Biochemist: The target is a DUF6894 family protein from Pseudoroseomonas vastitatis: MPRFFFDFKDAKLEVRDGEGVDFSSHEEARKEGLATLAGLVRDRMCASHYDPFAMDIRDESGQVFFTATLTLDMRWTDQLSG
The starting binder is a nanobody, numbered sequentially along its chain: QVQLQESGGGLVQAGGSLRLSCAASGSINSLAIMGWYRQAPGKQREFVAISLKTYTDYAGSVKGRFTISRDNAKNTVYLQMNSLEPEDTAVYYCNVRGYGREYWGQGTQVTVSA

In silico complex, binder last:
Amino acid sequence: MPRFFFDFKDAKLEVRDGEGVDFSSHEEARKEGLATLAGLVRDRMCASHYDPFAMDIRDESGQVFFTATLTLDMRWTDQLSG
Amino acid sequence: QVQLQESGGGLVQAGGSLRLSCAASGSINSLAIMGWYRQAPGKQREFVAISLKTYTDYAGSVKGRFTISRDNAKNTVYLQMNSLEPEDTAVYYCNVRGYGREYWGQGTQVTVSA
């Protein structure tokens, strides 16, 4: 099976994946990586982290073939501040 | 199938430390999200900490006092809890998520006395 590497970063941390995970194809790696990225949103919101959170997927050649960034734009409306 | 076994809970005085461990049995990979949650009596379960590979994040109430770490070779996640306060008293649950599945441990009791 091909091996894929999942790098993550936010404003404070950058994680380079040295271990990797085996998937049958680039598409399967993309699906699982995107599901993992989405799964982190819940916990990051609970931690009050709303900064952009990014994921890159590299294949065995070292090439990034997929990237995703989750950005959340939130604010209270003027109704609260008068 | 993944089974989770927490250990390391107990009774400790305020200011003390405990280290929780959660060993996962079964097939998980390093892309799994592993974490800790807790539930105090009369309250909803709340997020404590998560780990994905070497990425970590914490609830604001424990940041600076608690440290999550992970040993992928042993499929084990740890929670080092320092400077414990009575408000940290709760059942602590290990959580693992991956491949559209979520697993919970049975919990370990942590009691912090004044």
How does it sit?

Structural biologist: Its CDR1 and CDR2 loops cover a hydrophobic patch around target Phe8, Thr36 and Leu40, while CDR3 and the framework meet a helix carrying Glu32, Arg42 and Asp43. All structures and binding outcomes here are computed, and none has been measured.

Biochemist: What are the binder mutations Asp57 to Glu and Gly98 to His likely to do to binding?

Structural biologist: Likely enhance it, so this mutant becomes the baseline. In CDR2, Glu57 keeps the hydrogen bond to target His49 and adds a salt bridge to Arg44, plausibly through its longer reach. His98 in CDR3 finds no lasting partner, though their effects aren't separated.

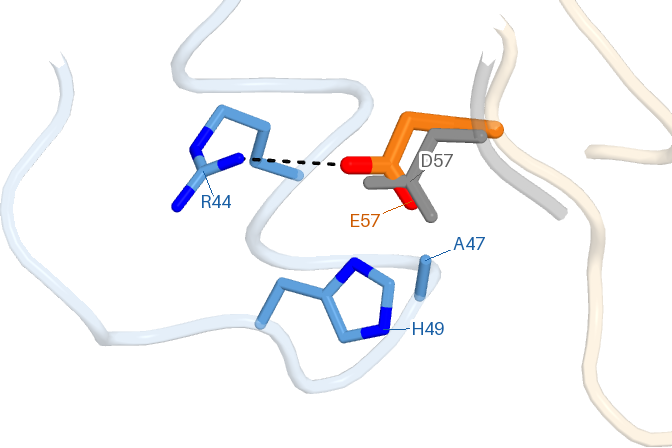
Asp57 to Glu near target Arg44 and His49, with the old side chain gray, the new one orange and target residues blue. Only one of the repeated predictions is pictured each time, with dashes for its possible hydrogen bonds; the description keeps to bonds found in a majority of the models.

Biochemist: Categorise Ile33 to Met, Tyr55 to Glu and Glu57 to Pro.

Structural biologist: Strongly affinity-reducing, by prediction. No reliable binding arrangement emerges, so I can only infer the cause: the mutant gives up Tyr55's ring against target Leu13, Val15 and Phe53, along with Glu57's salt bridge.

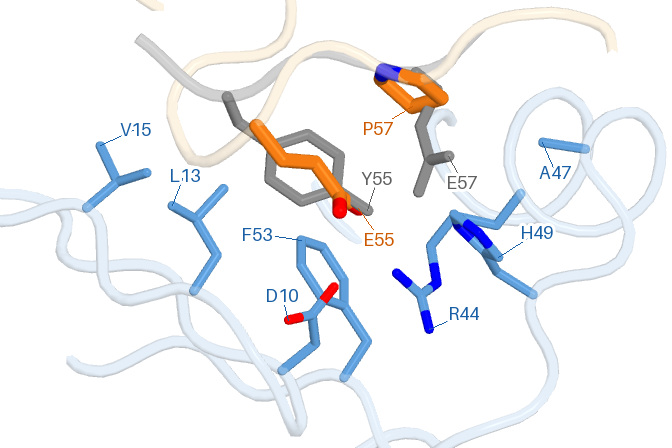
Tyr55 to Glu and Glu57 to Pro, overlaid on the baseline's pose near target Leu13, Arg44 and His49.

Biochemist: Do Ser30 to Tyr, Lys53 to Arg and His98 to Arg strengthen the binder's hold?

Structural biologist: No, predicted binding gets much weaker. Tyr30 in CDR1 gains a hydrogen bond to target Glu19, Arg53 keeps the salt bridge to Asp17, and Arg98 stays unengaged. Glu57 rests less against target His49, but the contacts hardly explain such a drop.

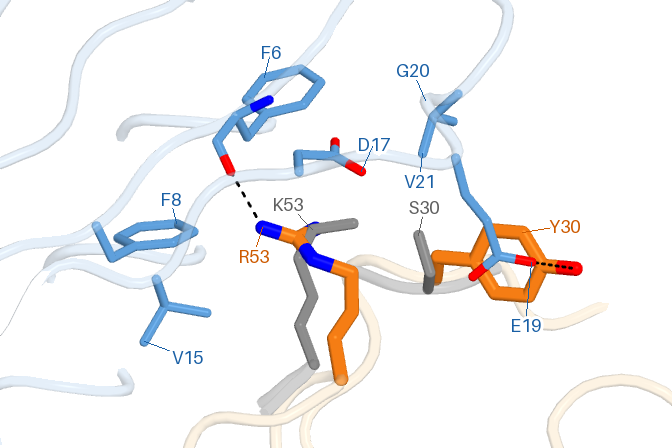
Lys53 to Arg and Ser30 to Tyr near target Asp17, Glu19 and Val21.

Biochemist: What should Leu52 to Phe do?

Structural biologist: Likely enhance binding, and it joins the baseline. Both side chains touch target Phe8, Thr36 and Leu40, but the larger ring probably fills that patch better. The gain comes despite Glu57 losing its salt bridge in this model.

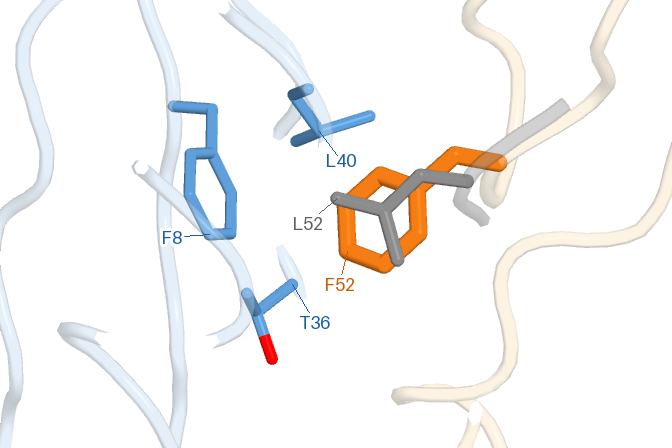
Leu52 to Phe against target Phe8, Thr36 and Leu40.

Biochemist: How would you class Ile50 to Asp with Tyr55 to Ile?

Structural biologist: As sharply affinity-reducing in the prediction. Asp50 puts a negative charge beside target Asp43, where isoleucine made uncharged contact. Ile55 loses tyrosine's hydrogen bond to target Arg44 and its contact with Leu13. Either could hurt.

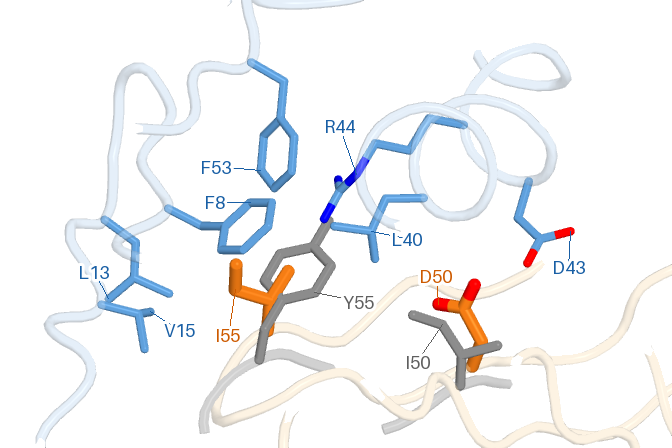
Tyr55 to Ile and Ile50 to Asp near target Leu13, Asp43 and Arg44.

Biochemist: Do Ser30 to Thr and Phe52 to Tyr tighten the grip?

Structural biologist: No, predicted binding stays roughly where it was, and so does the baseline. Thr30 leans on target Glu19, which serine only grazed. Tyr52 keeps the ring's three partners and adds target Met55, for no net benefit.

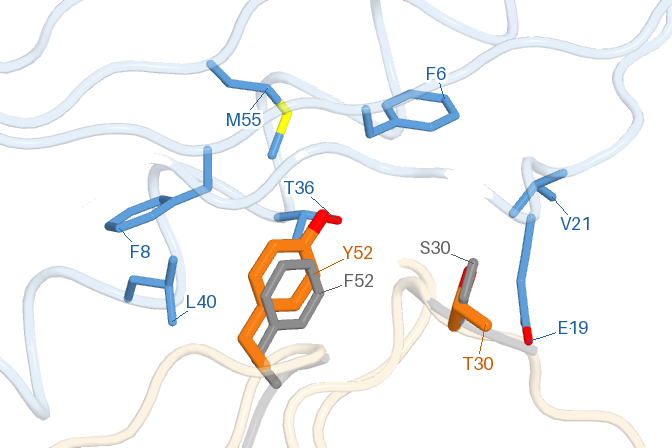
Phe52 to Tyr and Ser30 to Thr near target Phe8, Glu19 and Met55.

Biochemist: What's the likely effect of Lys53 to Gln with Tyr99 to Arg?

Structural biologist: Likely next to nothing, so neither is kept. Gln53 still touches target Val15 and Asp17 but cannot form the salt bridge. Arg99 trades tyrosine's contact with target Phe23 for a backbone hydrogen bond to Glu32. Losses and gains may cancel.

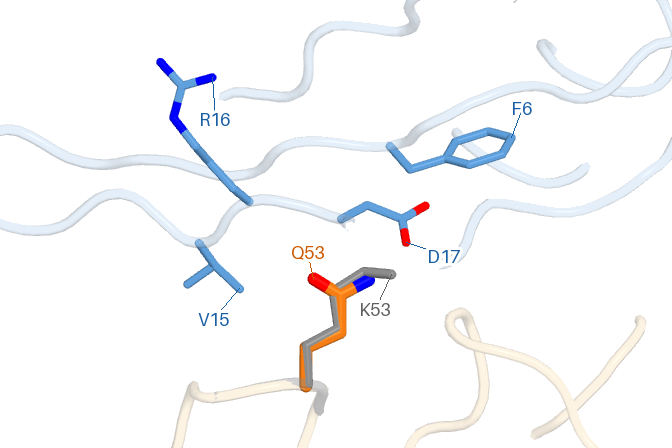
Lys53 to Gln beside target Val15 and Asp17.

Biochemist: Categorise Arg97 to Gln.

Structural biologist: Predicted to be affinity-reducing. In CDR3, Arg97 forms a salt bridge with target Asp43 and a hydrogen bond to the Gly39 backbone. Glutamine offers only a hydrogen bond to Asp43, which here apparently costs more than is gained by removing a positive charge near target Arg42.

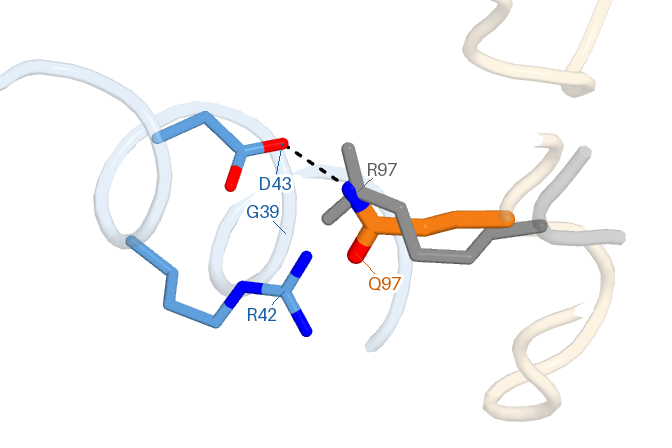
Arg97 to Gln near target Gly39, Arg42 and Asp43.

Biochemist: Does Arg97 to Gln strengthen binding alongside Tyr99 to Arg and Glu102 to Asp?

Structural biologist: Yes, predicted binding strengthens, and all three enter the baseline. Gln97 touches target Gly39 and bonds to Asp43, Arg99 forms a salt bridge with Glu32, and Asp102 preserves the one with Arg42. Binder Asn29 also gains a hydrogen bond to target Glu32. Since Gln97 alone was unfavorable, its setting seems to matter.

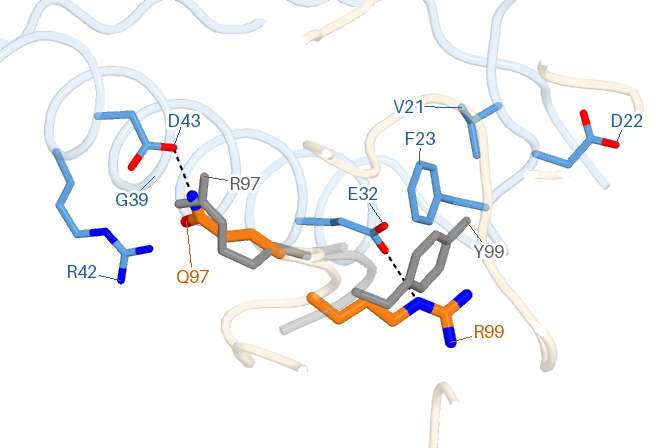
Arg97 to Gln and Tyr99 to Arg near target Glu32, Arg42 and Asp43.

Biochemist: What are Leu31 to Phe, Ile50 to His and Phe52 to Leu likely to do?

Structural biologist: Likely diminish binding greatly. Phe31 gains target Gly33 and Thr36 but loses Phe23, and neighboring Asn29 lets go of Val21 and Glu32. His50 adds a hydrogen bond to target Asp43, while Leu52 undoes an earlier gain. Crowding in CDR1 may contribute.

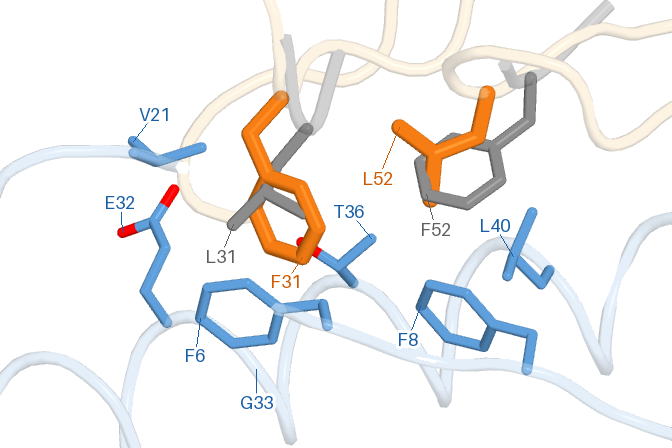
Leu31 to Phe and Phe52 to Leu near target Phe6, Phe8 and Thr36.

Biochemist: Where do Phe52 to Ile and Tyr55 to Arg fall?

Structural biologist: They are computed to be heavily affinity-reducing. Ile52 meets the same partners with less bulk. Arg55 gains a salt bridge to target Asp10, but sets a positive charge near Arg44, to which tyrosine was hydrogen-bonded. Losing both rings probably outweighs the new bridge.

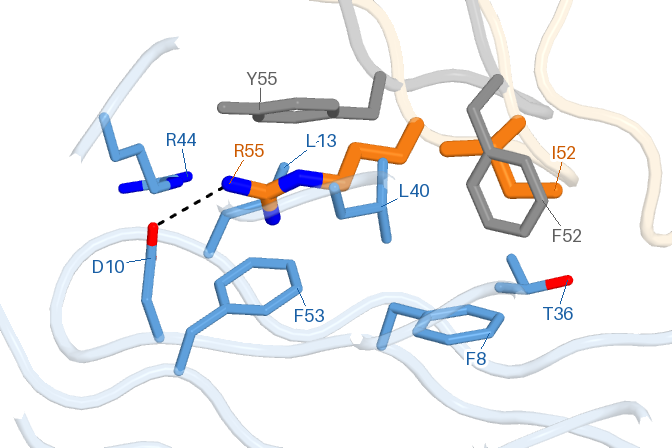
Tyr55 to Arg and Phe52 to Ile near target Phe8, Asp10 and Arg44.

Biochemist: Do Ile33 to Gln and Thr54 to Met improve the hold?

Structural biologist: No, modelled binding gets weaker. Ile33 lies against the target helix at Thr36, Gly39 and Leu40; glutamine bonds to its backbone but covers less, perhaps a poor trade on a largely nonpolar surface. Met54 settles against target Val15, while Tyr55 loses Arg44.

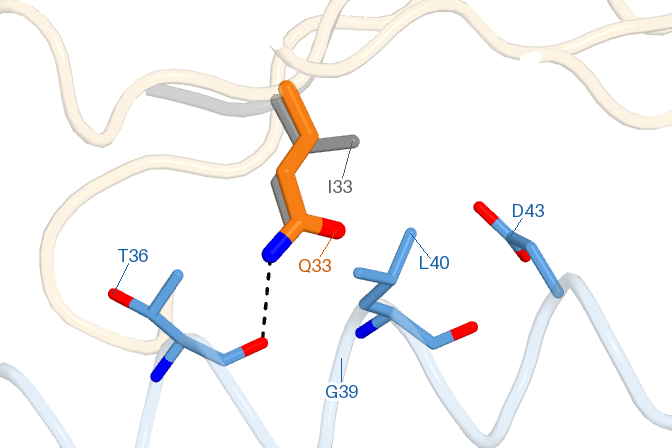
Ile33 to Gln near target Thr36, Gly39 and Leu40.

Biochemist: What would Ile50 to Asn with Lys53 to Arg do?

Structural biologist: Likely enhance binding, and both go into the baseline. Asn50 adds a hydrogen bond to target Asp43 without bringing a negative charge. Arg53 retains the Asp17 salt bridge and also reaches target Phe8 and the Phe6 backbone. Tyr55 exchanges target Arg44 for the Phe8 backbone. The credit can't be divided.

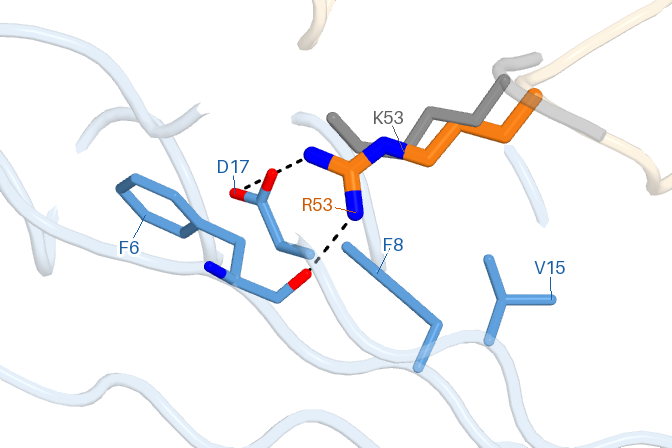
Lys53 to Arg near target Phe6, Phe8 and Asp17.

Biochemist: Categorise Phe52 to Tyr, Glu57 to Asp and Gln97 to Arg.

Structural biologist: Strongly affinity-reducing, as modelled. Tyr52 reaches target Met55 but leaves Phe8, and the shorter Asp57 keeps His49 but loses the Arg44 salt bridge, which the baseline has regained. Arg97 recovers its bridge to target Asp43, but replaces a hydrogen bond to Arg42 with likely repulsion.

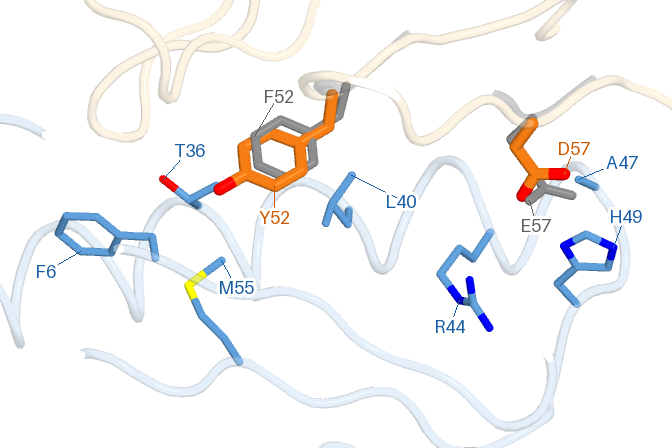
Phe52 to Tyr and Glu57 to Asp near target Arg44, His49 and Met55.

Biochemist: Is binding stronger with Asn50 to Ile, Thr54 to Asp and Gln97 to Arg?

Structural biologist: No, it's predicted to be far weaker. Ile50 gives up the hydrogen bond to target Asp43, and Asp54 has no stable partner. Arg97 again bridges to Asp43 while sitting near the positive Arg42. Any of these could contribute.

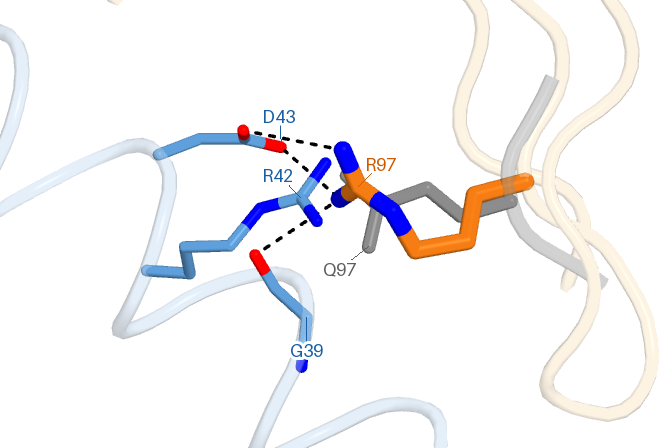
Gln97 to Arg near target Gly39, Arg42 and Asp43.

Biochemist: What's expected from Ile33 to Leu and Phe52 to Met?

Structural biologist: Much diminished binding, most likely. Both keep their target partners, so the explanation may lie in shape. Nearby, Tyr55 comes away from target Phe8 and Arg53 from Val15.

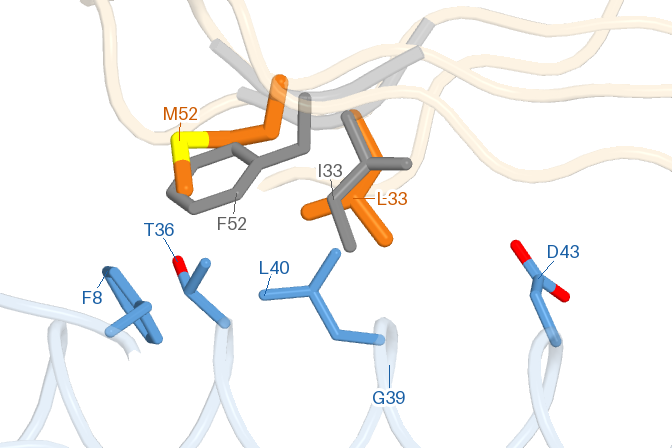
Ile33 to Leu and Phe52 to Met near target Phe8, Thr36 and Leu40.

Biochemist: Which category fits Thr54 to Asn?

Structural biologist: Affinity-neutral, by prediction, so Thr54 stays. Threonine only brushes target Leu13 and Val15, and asparagine's contact with Val15 seems to add little at this edge of the interface.

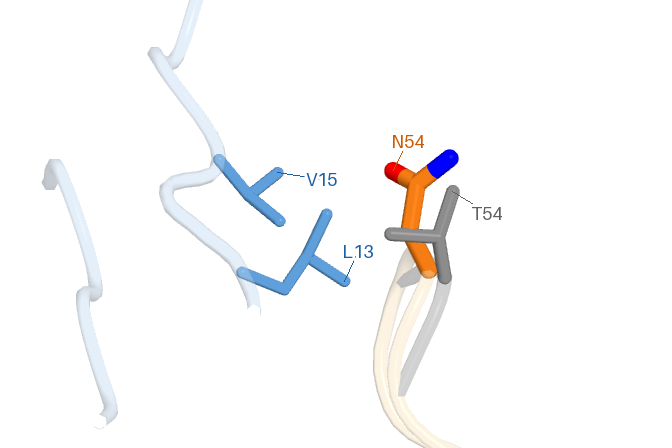
Thr54 to Asn beside target Leu13 and Val15.

Biochemist: Do Gln97 to Arg and Arg99 to Tyr strengthen the interaction?

Structural biologist: No, computed binding weakens. Arg97 sits near target Arg42, this time without a bridge to Asp43. Tyr99 regains target Phe23 but forfeits the Glu32 salt bridge, and Asn29 loses its hydrogen bond there too.

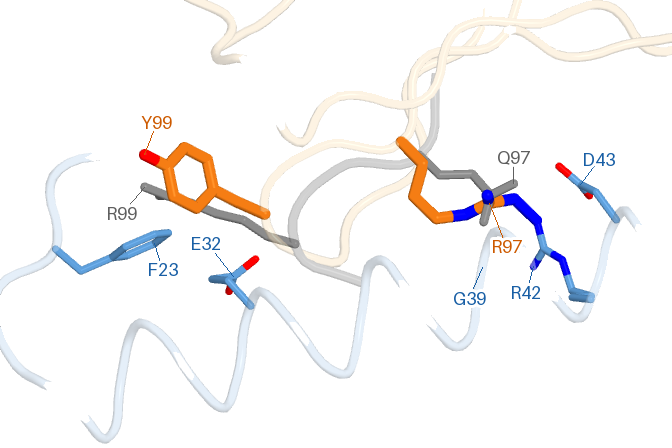
Gln97 to Arg and Arg99 to Tyr near target Phe23, Glu32 and Arg42.

Biochemist: What's Phe52 to Tyr likely to do alone?

Structural biologist: Likely diminish binding. The ring trades target Phe8 for Met55, and Arg53 and Tyr55 lose backbone hydrogen bonds to the target strand. Tyrosine kept Phe8 in the earlier neutral mutant, so the hydroxyl's cost seems to depend on its neighbors.

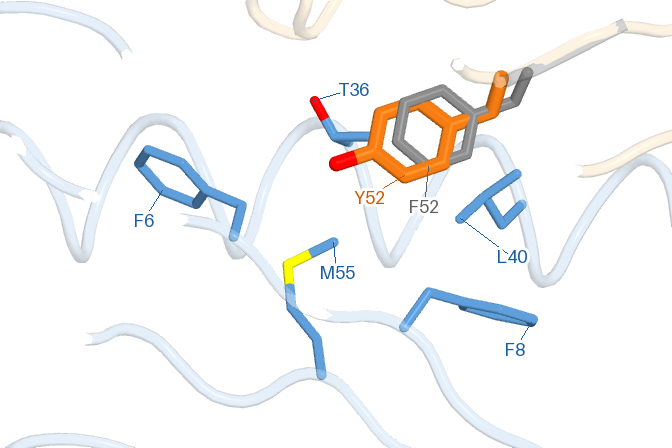
Phe52 to Tyr near target Phe8, Leu40 and Met55.

Biochemist: Which design comes out best overall?

Structural biologist: The baseline carrying Asn50, Phe52, Arg53, Glu57, Gln97, His98, Arg99 and Asp102, with a confidently modelled interface and far better predicted binding than the start: QVQLQESGGGLVQAGGSLRLSCAASGSINSLAIMGWYRQAPGKQREFVANSFRTYTEYAGSVKGRFTISRDNAKNTVYLQMNSLEPEDTAVYYCNVQHRGRDYWGQGTQVTVSA

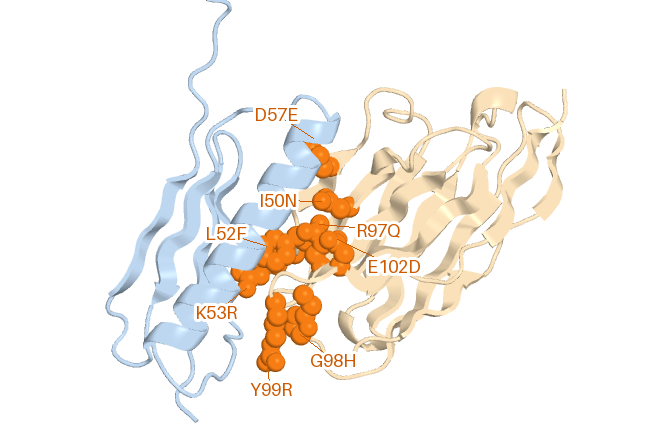
The final complex, with the target pale blue, the binder pale orange and the mutated side chains as orange spheres.

Biochemist: So what does this target want from a binder?

Structural biologist: The predictions favor a closely fitted hydrophobic center: binder Leu31, Ile33 and Phe52 over target Phe6, Phe8, Thr36 and Leu40, with Tyr55 lying along and hydrogen-bonding to the target's strands. Around it they favor complementary charges, pairing binder Arg53 with target Asp17, Glu57 with Arg44, Arg99 with Glu32, and Asp102 with Arg42. Near target Asp43, neutral amides at binder positions 50 and 97 do well, though Gln97 does so only with the accompanying CDR3 mutations.

They disfavor tyrosine or nonaromatic side chains in place of Phe52. On evidence from combined mutations only, they also argue against replacing Leu31, Ile33 or Tyr55, shortening Glu57, or putting an acid beside target Asp43.